# Side-chain replacements in a minibinder against a FAS1 domain

The starting design is a 64-residue minibinder that sets two helices and an N-terminal loop against its target, a FAS1 domain-containing protein from Actinomycetes.

Target sequence: MPTASPSGPGCAALPTSGPGSVAQLAGQPLGTALSQIPDLSTLADVAKRGNLVDTLNSAKDITVFAPDNSGFRKVPQDQLNRFLGNRHELARLLTYHVVQGRKSPADLEKGQIATLEGGKVTVKREDDTLKVNDAKVTCGPIQTKNATVYIIDSVLKPRG

Starting design: SFDDFTLEQVRLSFALLKRFYEGDPEGLREGAERNFNAFQKVKSPALRALARELFEEILREIAQ

This is the structural model for those sequences.
Amino acid sequence: MPTASPSGPGCAALPTSGPGSVAQLAGQPLGTALSQIPDLSTLADVAKRGNLVDTLNSAKDITVFAPDNSGFRKVPQDQLNRFLGNRHELARLLTYHVVQGRKSPADLEKGQIATLEGGKVTVKREDDTLKVNDAKVTCGPIQTKNATVYIIDSVLKPRG
Amino acid sequence: SFDDFTLEQVRLSFALLKRFYEGDPEGLREGAERNFNAFQKVKSPALRALARELFEEILREIAQ
Repeated sequence: MPTASPSGPGCAALPTSGPGSVAQLAGQPLGTALSQIPDLSTLADVAKRGNLVDTLNSAKDITVFAPDNSGFRKVPQDQLNRFLGNRHELARLLTYHVVQGRKSPADLEKGQIATLEGGKVTVKREDDTLKVNDAKVTCGPIQTKNATVYIIDSVLKPRG
Repeated sequence: SFDDFTLEQVRLSFALLKRFYEGDPEGLREGAERNFNAFQKVKSPALRALARELFEEILREIAQ
């Protein structure tokens, strides 16, 4: 069954062909796919430095809320450095962006969704835009071999 | 309830959590506890029981 094309203003940043295109991402495992999406280069580097690429590649049927580079720029540098220097804190941060199961936009709009971190995120549609907590979905759903990706414009923080 | 996890999704969640916290038993204990507590809020007794079983298995693995 063909997958729906991703929607949102951030989708214009995806390559139209070759690595990082929708067609090519569908065959890539998640951890590999992150390095091919230009606006997710910070997230890809964070996953690589945390030695989590293989973990993301081996997951079965997850949904990921992936902060774009603009979202990471909103994080104070000292806080980002703390996450990069503490694998324990990094794992908690990243698991807050992971949901077990492939979630469509309709699934997300049911409201609260439990994350792998153990806490929940709240999803609402405001002015035709999905929001995950306070983060706007700028492009999604993007299908990869093992995961559905929603690009968001802010980093989600576990305190809820 | 607010979550519609299948039993297999509960198993996959705990398995993936172990991968994220590989080499970090304290992080794993804390993350597994948060997930266990979250699953105790669901209405399904089978889901609650499975989450307890998986959490206790993780605690035994950490103790080794």

The binder's first helix supplies the hydrophobic contacts: Leu16, Leu17 and Phe20 gather around target Leu116, and Tyr21 rests on target Ala91. Its second helix makes polar contacts with target His88, Leu116 and Glu117. Throughout, the binder residues discussed are numbered below 40 and the target residues above 50.

All structures and binding outcomes here are computed predictions, with no affinity measurements behind them. Each trial modifies the best design so far, called the baseline, and is compared with it.

## 1. p.Asp3Val/p.Gly27Tyr/p.Arg34Tyr

Loop residue Asp3 has no steady target contact. In the second helix, Gly27 grazes target His88, while Arg34 lies against Arg92 and forms a salt bridge and a backbone hydrogen bond with Glu117.

The predicted effect is strongly negative, and the variant cannot be placed with confidence. Losing the salt bridge may contribute, but the three replacements cannot be separated.

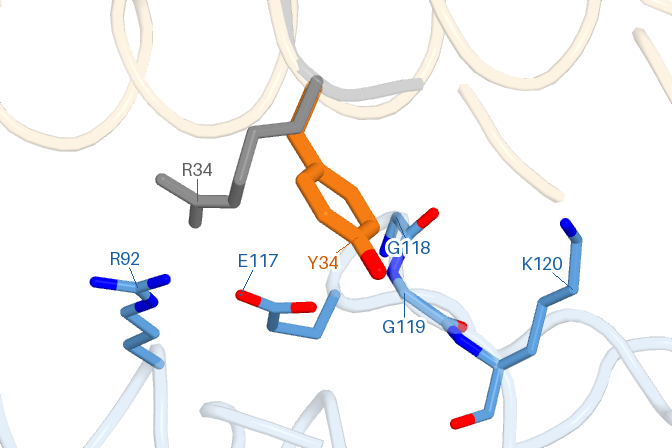
p.Arg34Tyr overlaid on the baseline pose near target Arg92 and Glu117, with the old side chain gray, the new one orange and target residues blue. The close-ups each come from a single predicted structure, whose polar contacts are dashed; the text follows the consensus of the predictions, so the two can differ.

## 2. p.Leu16Phe

Leu16, in the first helix, sits against target Ala59 and Leu116. The variant scores far below the baseline.

Phe16 leaves Ala59 and reaches Leu52, Thr55 and Thr95, which Phe20 occupies in the baseline. The binder shifts, gaining N-terminal contacts but losing those of Phe5 with Gln100, Leu12 with Lys60 and Leu17 with Leu116. The ring is probably too bulky for the original arrangement.

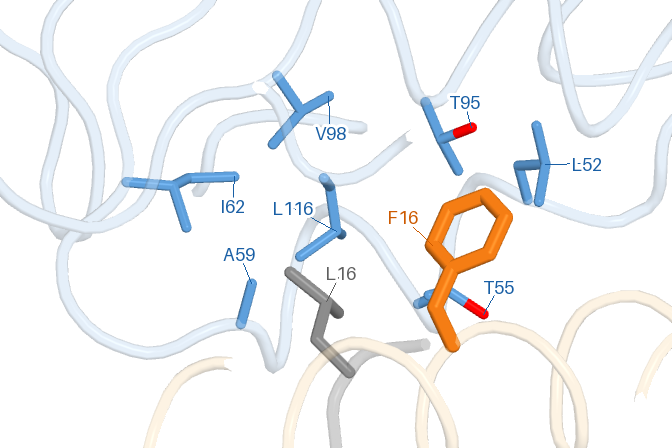
p.Leu16Phe with target Leu52, Thr55, Ala59, Thr95 and Leu116.

## 3. p.Asp3Phe

Asp3, which holds no lasting contact with the target, is now replaced alone. The modelled interaction gets much weaker, and no reliable pose emerges. Contacts do not explain this, though an exposed hydrophobic group may suit the loop poorly.

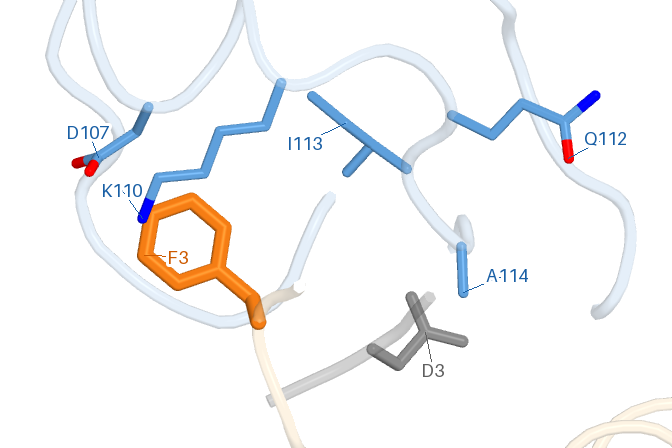
p.Asp3Phe overlaid on the baseline pose near target Asp107, Lys110 and Gln112.

## 4. p.Ser13Tyr

Ser13, in the first helix, only brushes target Gln100 and Leu116. The predicted effect is positive, and the variant becomes the baseline.

Tyr13 lies against Gln100, Thr115 and Leu116 and hydrogen-bonds to the Thr115 backbone. Ser1 gains a backbone bond to Gln112, while Leu12 leaves Gln100 and Asp24 leaves His88. Tyrosine plausibly fills space that serine leaves empty, with its hydroxyl suited to the exposed target backbone.

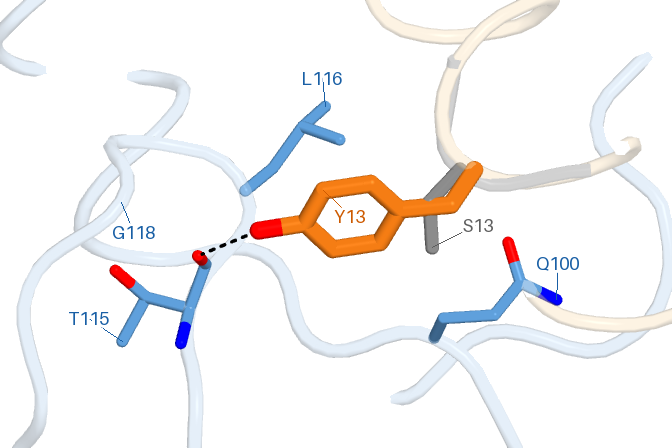
p.Ser13Tyr with target Gln100, Thr115 and Leu116.

## 5. p.Tyr21His

Tyr21 rests on Ala91, in a target helix. The histidine variant is expected to be a much weaker binder, and its position on the target is uncertain. A smaller, more polar ring may cover the alanine's methyl group poorly.

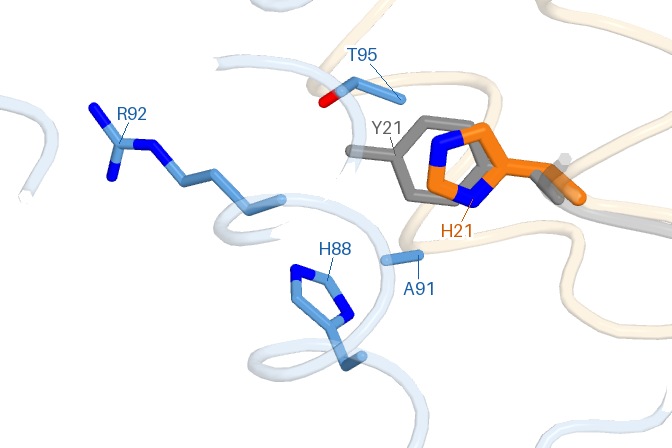
p.Tyr21His overlaid on the baseline pose near target His88, Ala91 and Arg92.

## 6. p.Arg19Lys

Arg19, in the first helix, leans on target Thr55 and hydrogen-bonds to Ser58. This variant scores above the baseline and is carried forward.

Lys19 preserves both contacts and the positive charge, and Tyr21 gains a hydrogen bond to the Arg92 backbone. The slimmer side chain may let the helix settle more closely, although its own contacts show no difference.

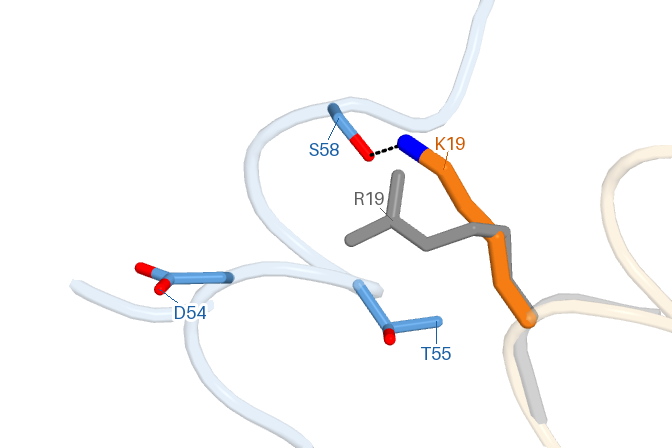
p.Arg19Lys with target Asp54, Thr55 and Ser58.

## 7. p.Ala38Tyr

Ala38, in the second helix, makes marginal contact with target Gly118. With tyrosine here, the modelled interaction gets much weaker.

Tyr38 engages Gly118 no better, while Ser1 loses its bond to Gln112, Phe2 its contact with Gly118 and Tyr21 its bond to Arg92. The added bulk seems to disturb other contacts without supplying any.

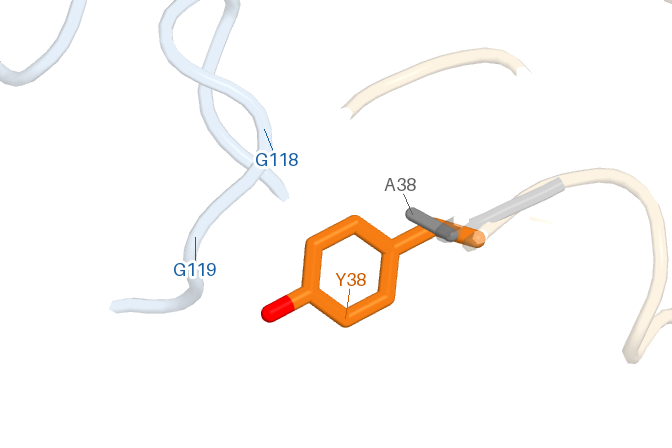
p.Ala38Tyr with target Gly118 and Gly119.

## 8. p.Phe20Tyr/p.Glu26Gln/p.Asn35Met

Phe20 nestles among target Leu52, Thr55, Leu56, Thr95 and Leu116. In the second helix, Glu26 touches His88, and Asn35 hydrogen-bonds to the backbone of Leu116 and Gly118.

The variant scores far below the baseline and has no dependable pose. Burying a hydroxyl among leucines could be costly, as could removing the asparagine amide, but neither is isolated.

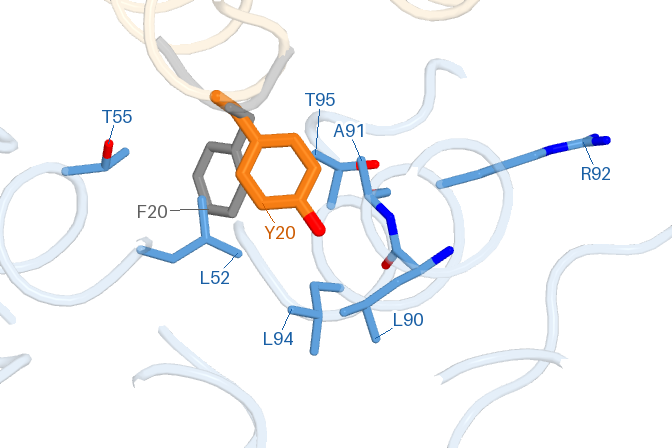
p.Phe20Tyr overlaid on the baseline pose near target Leu52, Thr55, Leu94 and Thr95.

## 9. p.Phe2Ile

Phe2, in the N-terminal loop, spreads over target Ala114, Gly118 and Lys120. The predicted effect is negative.

Ile2 scarcely reaches Ala114. The hydrogen bonds of Ser1 to Gln112 and Tyr21 to Arg92 disappear, as does the Gln9 contact with Gln100. A flat ring probably suits this stretch of target strand better than a branched chain.

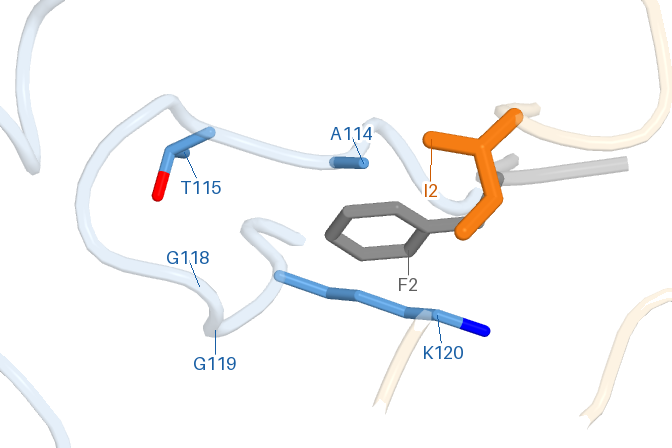
p.Phe2Ile with target Ala114, Gly118 and Lys120.

## 10. p.Asn35Glu

Asn35 bonds to the target backbone at Leu116 and Gly118. Glutamate is expected to give a much weaker binder, and the complex is no longer confidently modelled. A carboxylate cannot donate hydrogen bonds to backbone carbonyls, and it may also be repelled by target Glu117.

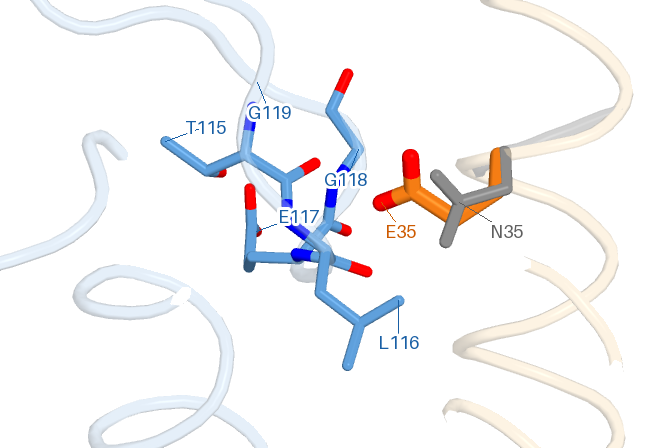
p.Asn35Glu overlaid on the baseline pose near target Leu116, Glu117 and Gly118.

## 11. p.Tyr21Gly

In the current baseline, Tyr21 both covers target Ala91 and bonds to the Arg92 backbone. The predicted effect is strongly negative, with no trustworthy placement. Glycine offers neither interaction and may also loosen the binder's helix.

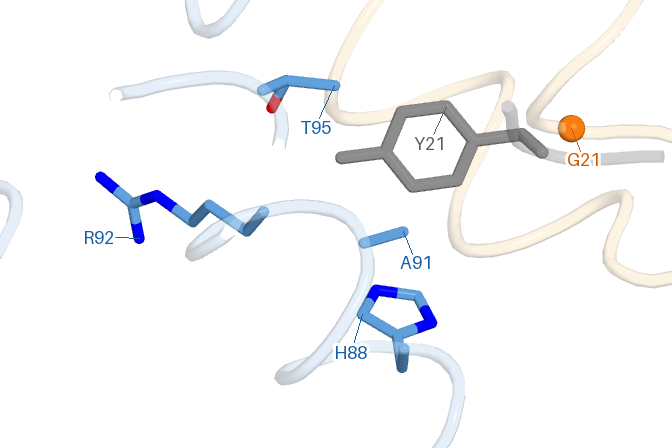
p.Tyr21Gly overlaid on the baseline pose near target Ala91, Arg92 and Thr95.

## 12. p.Phe2His/p.Tyr21Phe/p.Glu22Ala

Phe2 contacts target Ala114, Gly118 and Lys120, Tyr21 engages Ala91 and Arg92, and loop residue Glu22 skims Arg87. The variant scores below the baseline.

His2 retains only Ala114, and Ala22 stays marginal. Phe21 touches Ala91 and Arg92 but lacks the hydrogen-bonding hydroxyl. Tyr13 and Phe20 gain hydrogen bonds, while Asn35 loses its bond to Gly118. No single cause is isolated, but the surviving pose suggests that phenylalanine stands in for Tyr21 better than histidine or glycine.

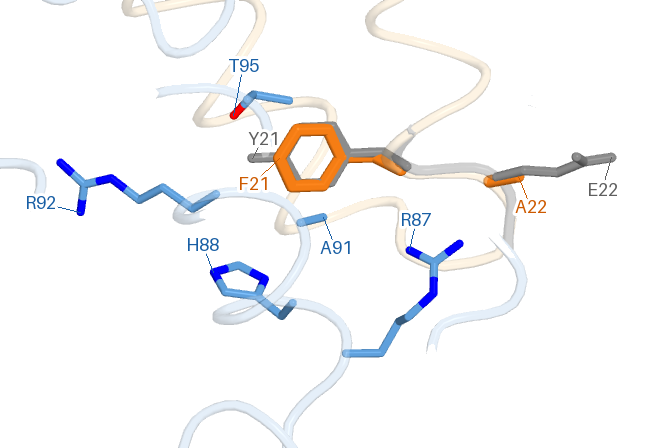
p.Tyr21Phe/p.Glu22Ala with target Arg87, Ala91 and Arg92.

## 13. p.Gln9Ser

Gln9, in the first helix, lies against target Gln100. The modelled interaction gets much weaker, leaving the pose unresolved. Serine may be too short to reach Gln100 and is less favorable in a helix, but one lost contact hardly explains so large an effect.

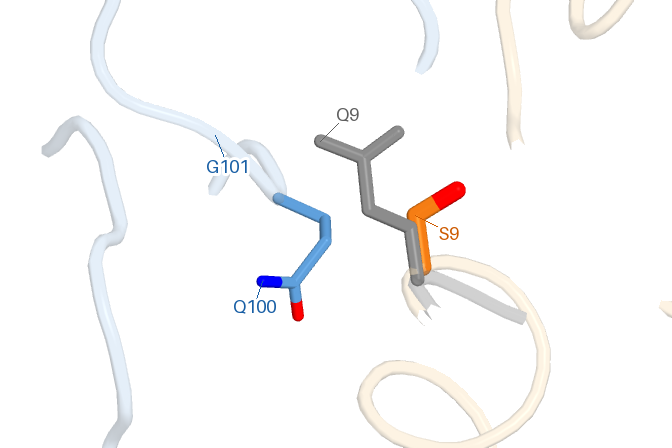
p.Gln9Ser overlaid on the baseline pose near target Gln100 and Gly101.

## 14. p.Phe2His/p.Phe5Leu/p.Leu12Asp

In the N-terminal loop, Phe2 covers target Ala114, Gly118 and Lys120, and Phe5 touches Gln100. Leu12, in the first helix, meets Lys60. The variant is expected to be a stronger binder and becomes the baseline.

His2 keeps Ala114, Leu5 keeps Gln100 and Asp12 keeps Lys60. Asp4 gains a salt bridge to target Lys103, while Ser1 releases Gln112, Gln9 leaves Gln100 and Tyr13 no longer rests on Thr115. The new bridge and an acidic group beside Lys60 may both help, but the credit belongs to the combination.

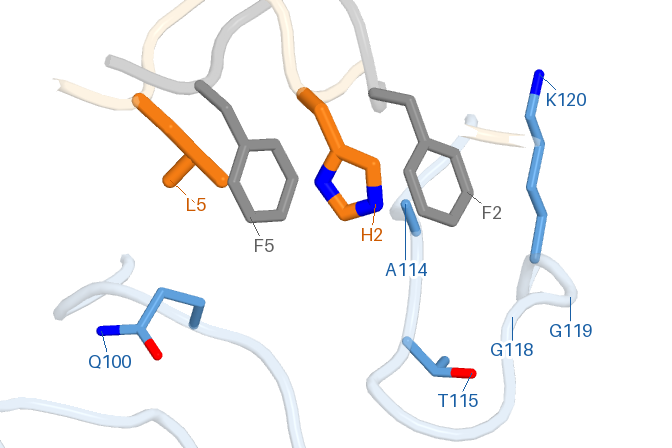
p.Phe2His/p.Phe5Leu with target Gln100, Ala114, Gly118 and Lys120.

## 15. p.His2Asn/p.Asp12Ser/p.Asn35Ser

His2 rests on target Ala114, Asp12 meets Lys60, and Asn35 bonds to the Leu116 backbone. Together, the replacements have a strongly negative predicted effect.

Asn2 and Ser12 make only glancing contacts, whereas Ser35 keeps the backbone bond and Tyr13 regains its packing against Thr115. This points tentatively to the loss of the ring at position 2 or the charge at position 12.

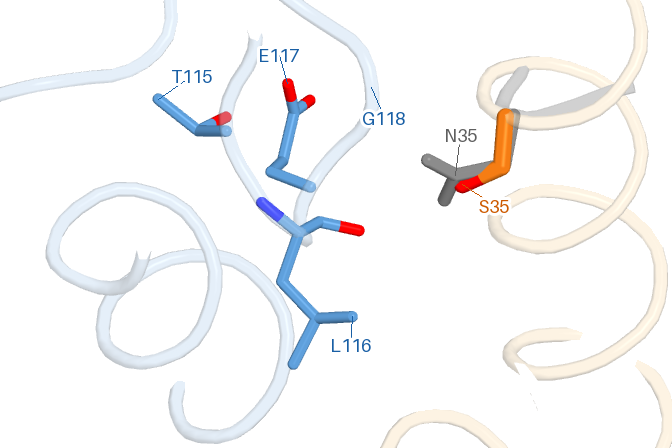
p.Asn35Ser with target Thr115, Leu116, Glu117 and Gly118.

## 16. p.Glu30Phe

Glu30, in the second helix, hydrogen-bonds to target His88. The variant scores about level with the baseline, which is retained.

Phe30 lies against His88 and Arg92, while Arg34 loses its contact with Arg92 and its bond to the Glu117 backbone. The new packing appears to offset the lost interactions.

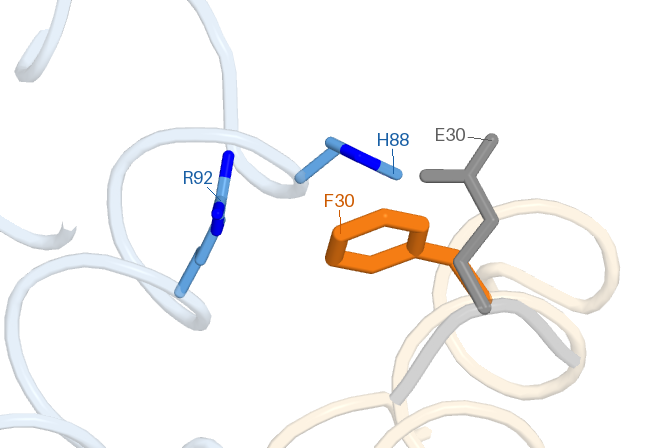
p.Glu30Phe with target His88 and Arg92.

## The final design and what the target favors

The best design comes from trial 14 and carries p.Phe2His/p.Phe5Leu/p.Leu12Asp/p.Ser13Tyr/p.Arg19Lys. It is expected to be a much stronger binder than the starting design, and its interface is modelled with confidence.

Final design: SHDDLTLEQVRDYFALLKKFYEGDPEGLREGAERNFNAFQKVKSPALRALARELFEEILREIAQ

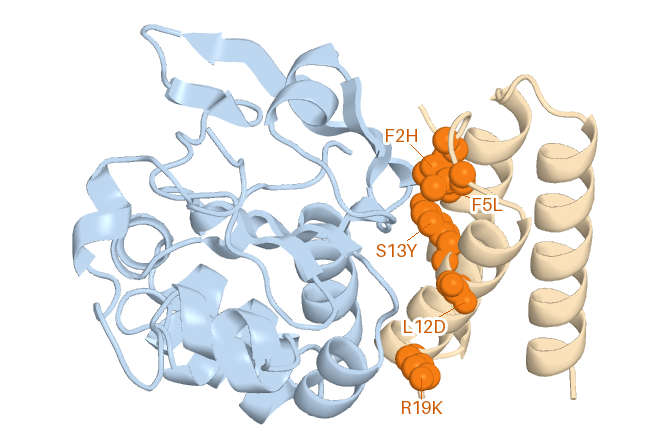
The whole final complex, with the target pale blue, the binder pale orange and the side chains that differ from the start as orange spheres.

The predictions favor a hydrophobic center around target Leu116, built from binder Leu16, Leu17 and Phe20 and flanked by tyrosines. Tyr13 reaches Gln100 and the Thr115 backbone, while Tyr21 covers Ala91 and bonds to the Arg92 backbone.

Around this center, they favor lysine at binder position 19 beside Thr55 and Ser58, and a short hydrogen-bond donor at 35 facing the Leu116 backbone. Less directly supported are a ring at 2 over Ala114, acidic residues at 4 and 12 near Lys103 and Lys60, and Arg34 paired with Glu117. Position 30 accepts either glutamate or phenylalanine.

The models disfavor aromatic bulk at binder positions 16 and 38, histidine or glycine at 21, glutamate at 35 and isoleucine at 2. They also disfavor serine at 9 and phenylalanine at 3, so even a residue with little or no target contact should not be assumed free to change.